Biochemist: What surface does the binder cover on our target, an RGS domain-containing protein?

The target sequence is: MMRSTAGRNLFREFLRTEYSEENLLFWLACEDLKNEQNKKLVEEKARTIYEDYISILSPKEVSLDSRVREVINRNLLDPTPHMYEDAQLQIYTLMHRDSFPRFLNSQVFKTLLESTEESTNDS

The starting 69-residue minibinder is: SADEREERRVEARLYRAVRELARLREARAASPPGSPRNREAERAMWDLRGEFFLDLGKFREVEERLARQ

The predicted pose of the binder on its target:
Amino acid sequence: MMRSTAGRNLFREFLRTEYSEENLLFWLACEDLKNEQNKKLVEEKARTIYEDYISILSPKEVSLDSRVREVINRNLLDPTPHMYEDAQLQIYTLMHRDSFPRFLNSQVFKTLLESTEESTNDS
Amino acid sequence: SADEREERRVEARLYRAVRELARLREARAASPPGSPRNREAERAMWDLRGEFFLDLGKFREVEERLARQ
Repeated sequence: MMRSTAGRNLFREFLRTEYSEENLLFWLACEDLKNEQNKKLVEEKARTIYEDYISILSPKEVSLDSRVREVINRNLLDPTPHMYEDAQLQIYTLMHRDSFPRFLNSQVFKTLLESTEESTNDS
Repeated sequence: SADEREERRVEARLYRAVRELARLREARAASPPGSPRNREAERAMWDLRGEFFLDLGKFREVEERLARQ
């Protein structure tokens, strides 16, 4: 087990603490949906995203403005690959504004950066 | 294994992104707010974060597959 074991623990820690795993997983699922070409898979993925991240009954619910939720609810009747784009942007903006600066100033980031230490001088 | 090789490739990209994020943060701090260089660094950080998130997701998926072996 080389440096990948140490890196796995640090990246896993970052995922768990800085973003609440739900926000990142939602963002990733929305990105995946946008790349889907099969209409039946678009419908399936859109419903899965809704059940996992949008439903107020989900333990993984993400925080979204009510107006964005209304658009999602309307589009669920005839899903498209882009139906979550506004929500995806809200979550990305939240991660950028609040969680990512904390990460960049954290000991986790410093440790990761130090673990990439190699001579940068030309040999 | 194929999964172990993929894990190493994704991890290498993640570490390179960490180093590049540190450089871009420094470039942003070293340039006047609103200057062309400052705006360039801001845009690059925005784009790099998206790539970083995608690689984090892929890293998680590979780790889960390896954990099940």

Structural biologist: A mostly helical, hydrophobic one. Binder helix 1 lies across target F109, L112 and L113, while helix 2 covers target W27, Y92, H96 and F100. All structures and binding outcomes here are computed, not measured.

Biochemist: In the first round, does the binder mutation V18F strengthen its hold?

Structural biologist: No, predicted binding weakens. V18 nestles against target F109, L112 and L113. The variant has no reliable pose, but phenylalanine may be too bulky there.

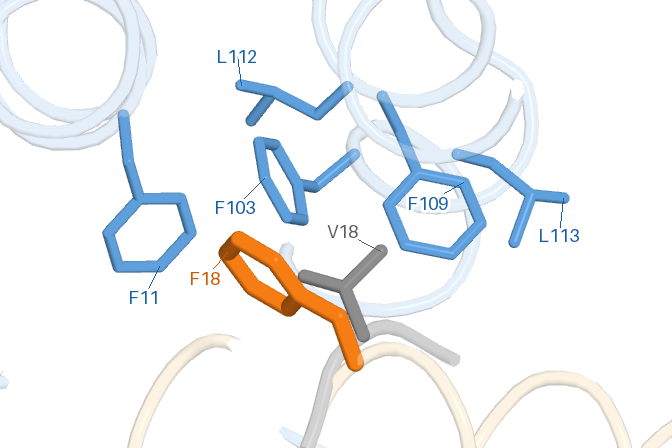
V18F near target F109, L112 and L113, with the old side chain gray, the new one orange and target residues blue. Each close-up shows one of several predicted models, with close polar atoms joined by dashes; a bond that most other predictions lack is treated as absent in the text.

Biochemist: Would a W46F variant lose grip?

Structural biologist: No, its predicted grip is about the same, so tryptophan stays. W46 rests on target L89, Y92 and H96, and its backbone hydrogen-bonds to Y92. Where phenylalanine would sit is uncertain.

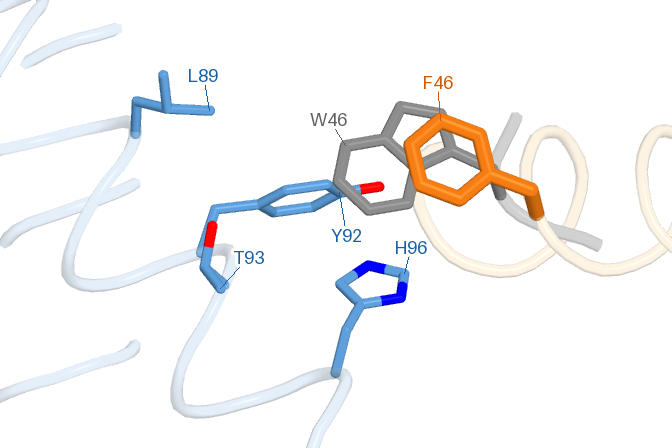
W46F near target L89, Y92, T93 and H96.

Biochemist: Tell me whether Y15W raises binding.

Structural biologist: It doesn't; it lowers predicted binding. Y15 lies against target F11, L112, S115 and T116. The larger ring may crowd them, though the variant cannot be placed confidently.

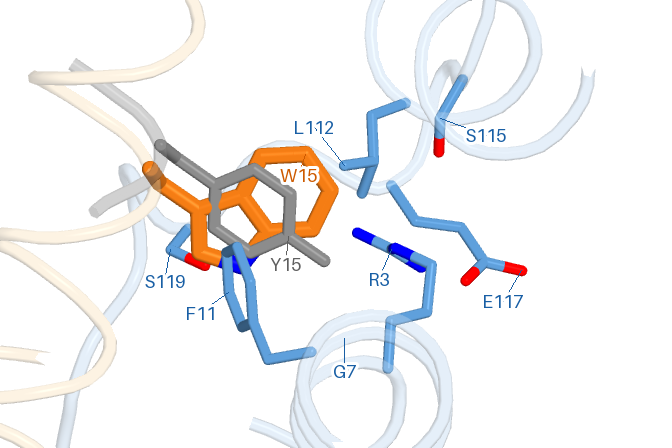
Y15W near target F11, L112 and S115.

Biochemist: Should I expect R19N to boost binding?

Structural biologist: No, expect a decline. R19 leans on target T116 and hydrogen-bonds to its backbone. Asparagine may not reach that far, although its contacts are unresolved.

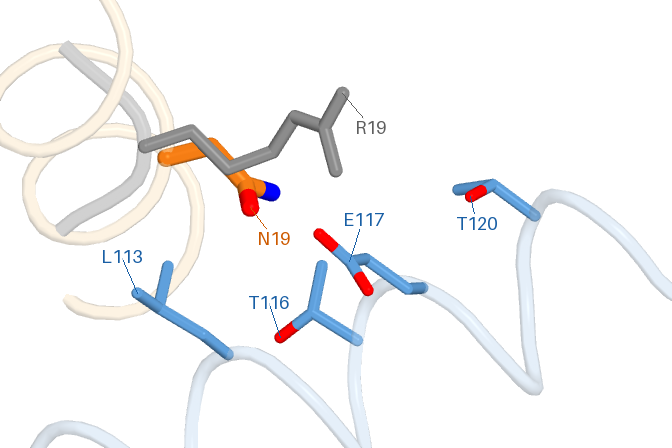
R19N near target L113, T116 and E117.

Biochemist: How does L14W compare in affinity with the running best, still the starting design?

Structural biologist: It is predicted to fall short. L14 sits against target F11. No dependable pose emerges for tryptophan, so excess bulk is only a possible explanation.

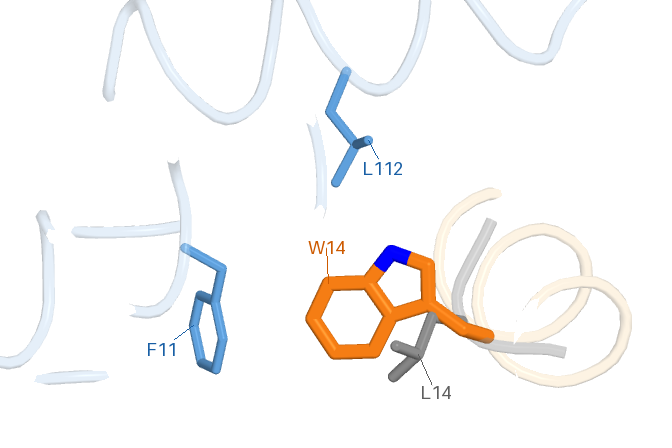
L14W near target F11 and L112.

Biochemist: Is R25N an improvement?

Structural biologist: Yes, a predicted improvement, and it becomes the running best. R25 hydrogen-bonds to the backbone of target L104 and contacts F109, whereas asparagine only grazes L104. These diminished contacts don't explain the gain.

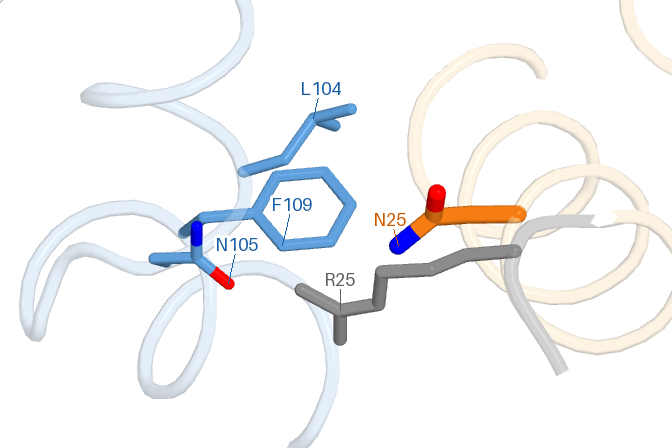
R25N near target L104, N105 and F109.

Biochemist: Does F59W, on helix 2, strengthen the hold?

Structural biologist: No, predicted binding stays roughly where it was. F59 meets target R8 and F11. Tryptophan also reaches target R12 and L15 without evident benefit, so F59 stays.

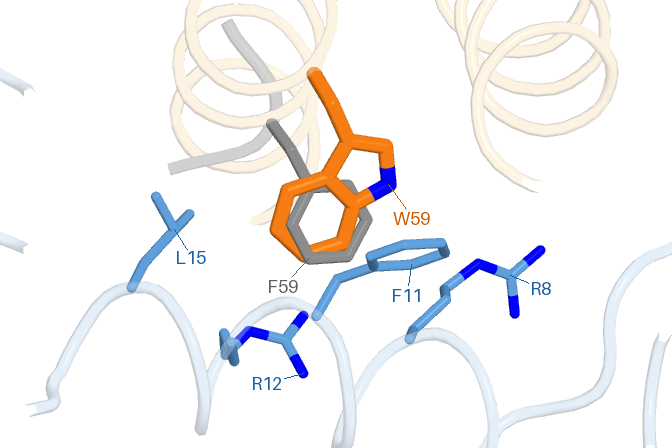
F59W near target R8, F11, R12 and L15.

Biochemist: Would the binder lose grip with W46H?

Structural biologist: Yes, its modelled grip loosens. Histidine's placement is uncertain, but a smaller, more polar ring probably covers target L89, Y92 and H96 less well than tryptophan does.

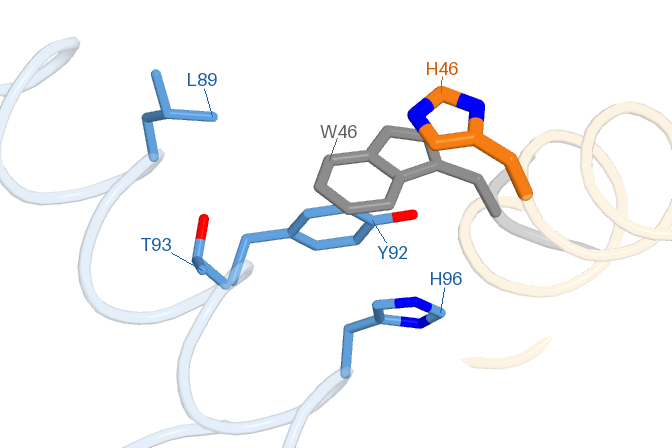
W46H near target L89, Y92, T93 and H96.

Biochemist: Does L14F raise binding?

Structural biologist: It doesn't; computed binding is flat, and leucine stays. Phenylalanine touches target L112 instead of F11, while binder Y15 loses target F11 and binder L56 loses target F14.

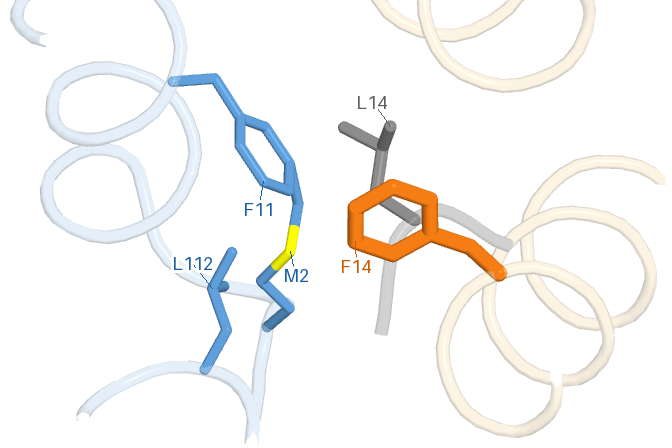
L14F near target F11 and L112.

Biochemist: Should I expect a boost from L14K?

Structural biologist: No, a decline is predicted. The variant's pose is unreliable, but a charged side chain plausibly suits target F11 less well than leucine. This position seems to prefer a moderately sized hydrophobic residue.

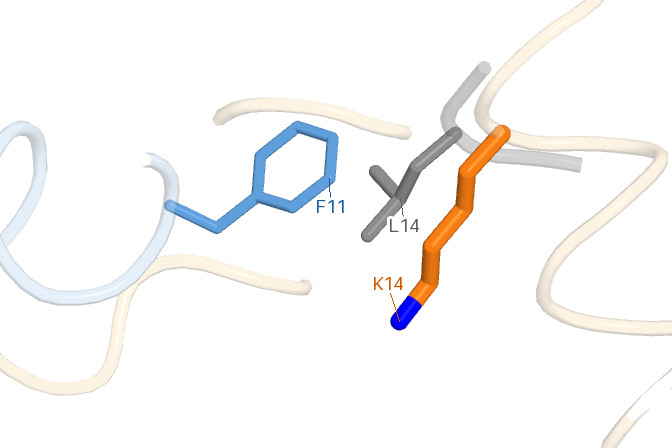
L14K, laid onto the earlier design's pose, near target F11.

Biochemist: How does L56I compare with the running best?

Structural biologist: It matches it closely in predicted affinity and isn't kept. In the running best, L56 on helix 2 contacts target F11 and F14. Isoleucine meets target L15 instead, apparently an even hydrophobic trade.

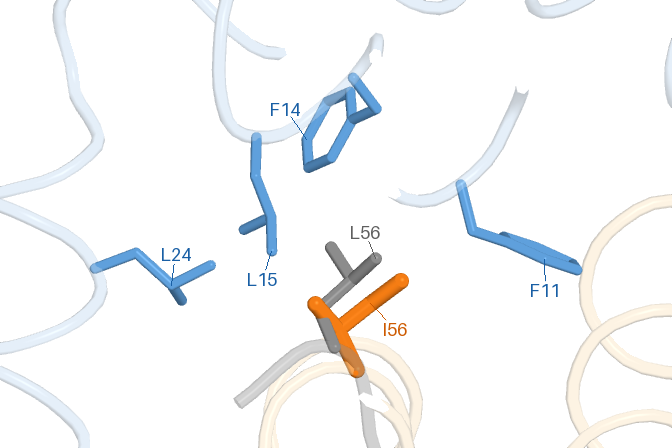
L56I near target F11, F14 and L15.

Biochemist: Does R8Q, in the binder's first helix, improve binding?

Structural biologist: No, predicted binding is neither better nor worse, so arginine stays. Binder R8 has no consistent target contact and glutamine merely brushes target R3, suggesting a peripheral position.

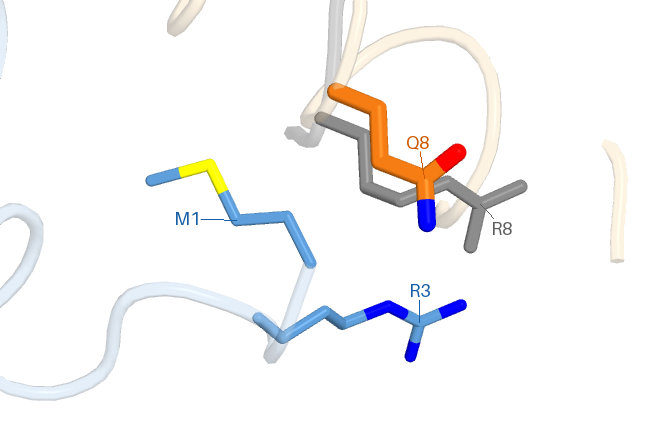
Binder R8Q near target M1 and R3.

Biochemist: Does F59Y strengthen the hold?

Structural biologist: No, modelled binding hardly moves, and the mutation is dropped. Tyrosine keeps phenylalanine's contacts with target R8 and F11, although binder R60 loses its salt bridge to target E21.

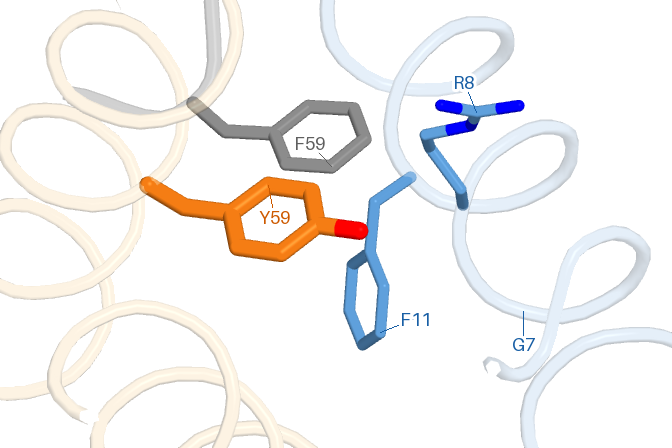
F59Y near target G7, R8 and F11.

Biochemist: Would E7M loosen the grip?

Structural biologist: No, the predicted grip is much the same, and E7 stays. It forms salt bridges with target R3 and R8, whereas methionine rests against that R8. Binder E11 gains a bridge to target R8 as binder E63 loses its own, so the changes may offset each other.

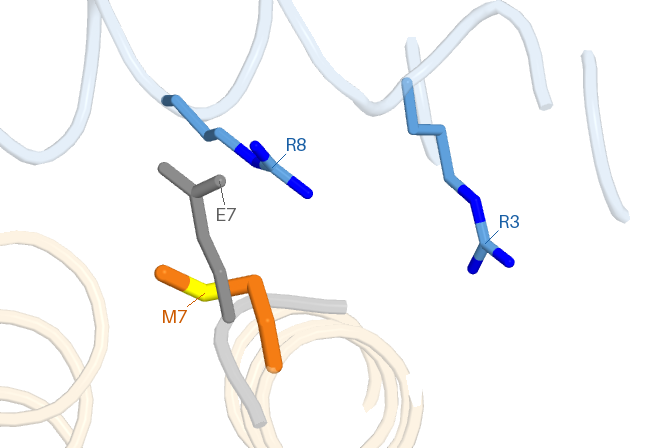
E7M near target R3 and R8.

Biochemist: Tell me whether Y15K raises binding.

Structural biologist: It does in the predictions, and it joins R25N in the running best. Tyrosine touches target F11, L112, S115 and T116; lysine keeps only T116, and binder F52 loses target F11. A flexible, polar side chain may suit this spot, but the contacts don't account for the gain.

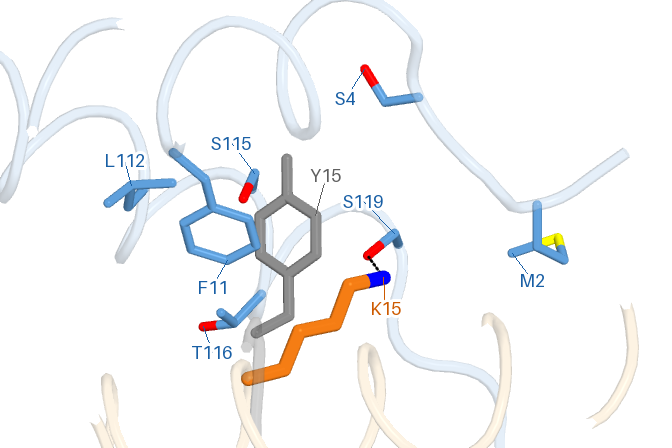
Y15K near target F11, L112, S115 and T116.

Biochemist: Should I expect N25S to boost binding?

Structural biologist: No, expect it to fall. In the current running best, N25 sits against target L104, which serine scarcely reaches. Serine may simply be too short.

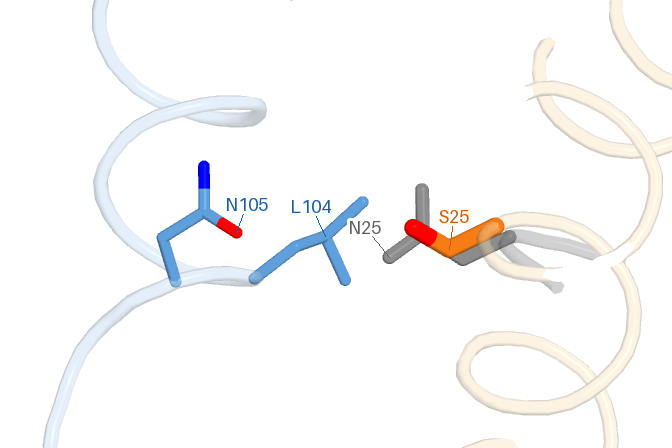
N25S near target L104 and N105.

Biochemist: How does E7D compare with the running best?

Structural biologist: Its predicted affinity falls short. E7 forms a salt bridge with target R8, while aspartate makes no stable contact. Since methionine was tolerated, reach may matter more than charge here.

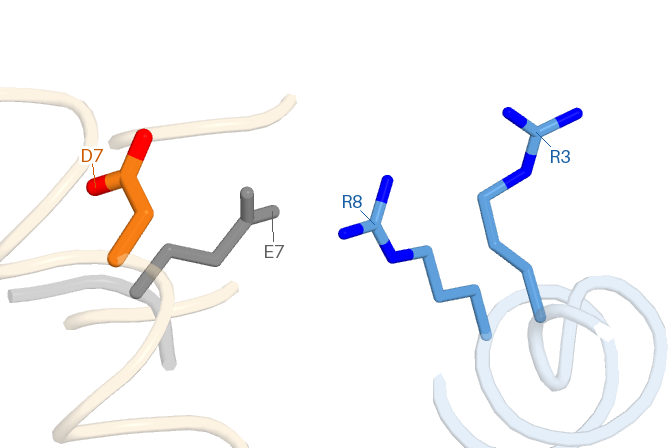
E7D near target R3 and R8.

Biochemist: Does R49M represent an improvement?

Structural biologist: Yes, a large predicted improvement, and it is carried forward. R49, on helix 2, lies against target Y92, H96 and F100 and hydrogen-bonds to H96. Methionine gives up that bond, keeps all three neighbors and adds target M95. An uncharged, flexible side chain probably suits this largely hydrophobic patch better, avoiding the cost of burying a charge.

Elsewhere, binder E11 and N25 gain hydrogen bonds to target S4 and N105, respectively. Binder L21 gains contact with target L104, and binder R60 loses target L25.

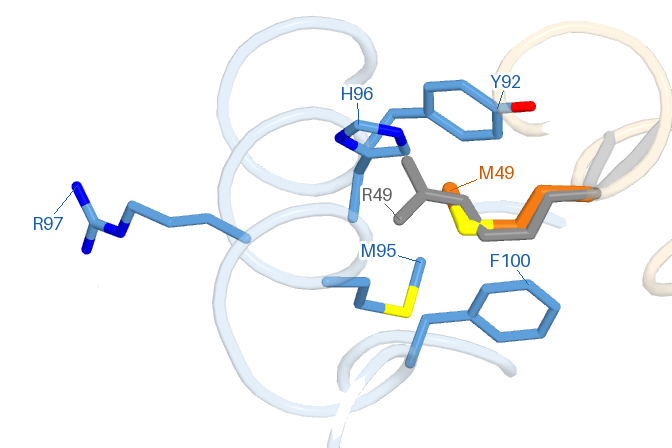
R49M near target Y92, M95, H96 and F100.

Biochemist: If W46F were made on this running best, would it lose grip?

Structural biologist: Yes, its predicted grip loosens. Phenylalanine retains tryptophan's contacts with target Y92 and H96, including the backbone hydrogen bond, but loses L89 and T93. The same mutation was neutral in the starting design, so tryptophan's extra reach may count only in the altered interface.

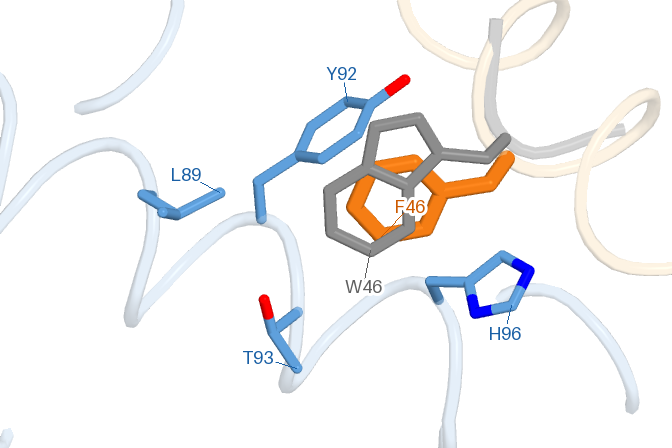
W46F in the M49 binder, near target L89, Y92, T93 and H96.

Biochemist: Which design is best overall?

Structural biologist: The one combining R25N, Y15K and R49M. It is predicted to bind far better than the start, with a confidently modelled interface.

Its sequence is: SADEREERRVEARLKRAVRELARLNEARAASPPGSPRNREAERAMWDLMGEFFLDLGKFREVEERLARQ

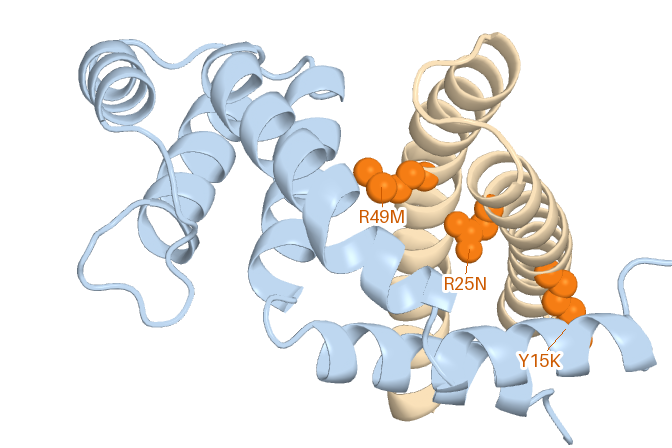
The final complex, with the target pale blue, the binder pale orange and the side chains changed by Y15K, R25N and R49M as orange spheres.

Biochemist: What does this target want from a binder?

Structural biologist: The predictions favor a hydrophobic core with polar edges. On helix 2, that means methionine at 49 against target Y92, M95, H96 and F100, and tryptophan at 46 reaching target L89 and T93. Binder F52, F53 and L54 extend the core over target L24, W27, F100 and F103, though no round tests them.

On helix 1, they favor compact V18 against target F109, L112 and L113, beside the untested binder L21 and A22. At the edges, they favor long, basic K15 and R19 by target T116, and asparagine at 25 by target L104 and N105.

They argue against phenylalanine at binder position 18, tryptophan at 14 or 15, lysine at 14, smaller rings at 46, and the shortening mutations E7D, R19N and N25S. The swaps tried at binder positions 8, 56 and 59 make little predicted difference, so extra contact alone is no reason to keep a mutation.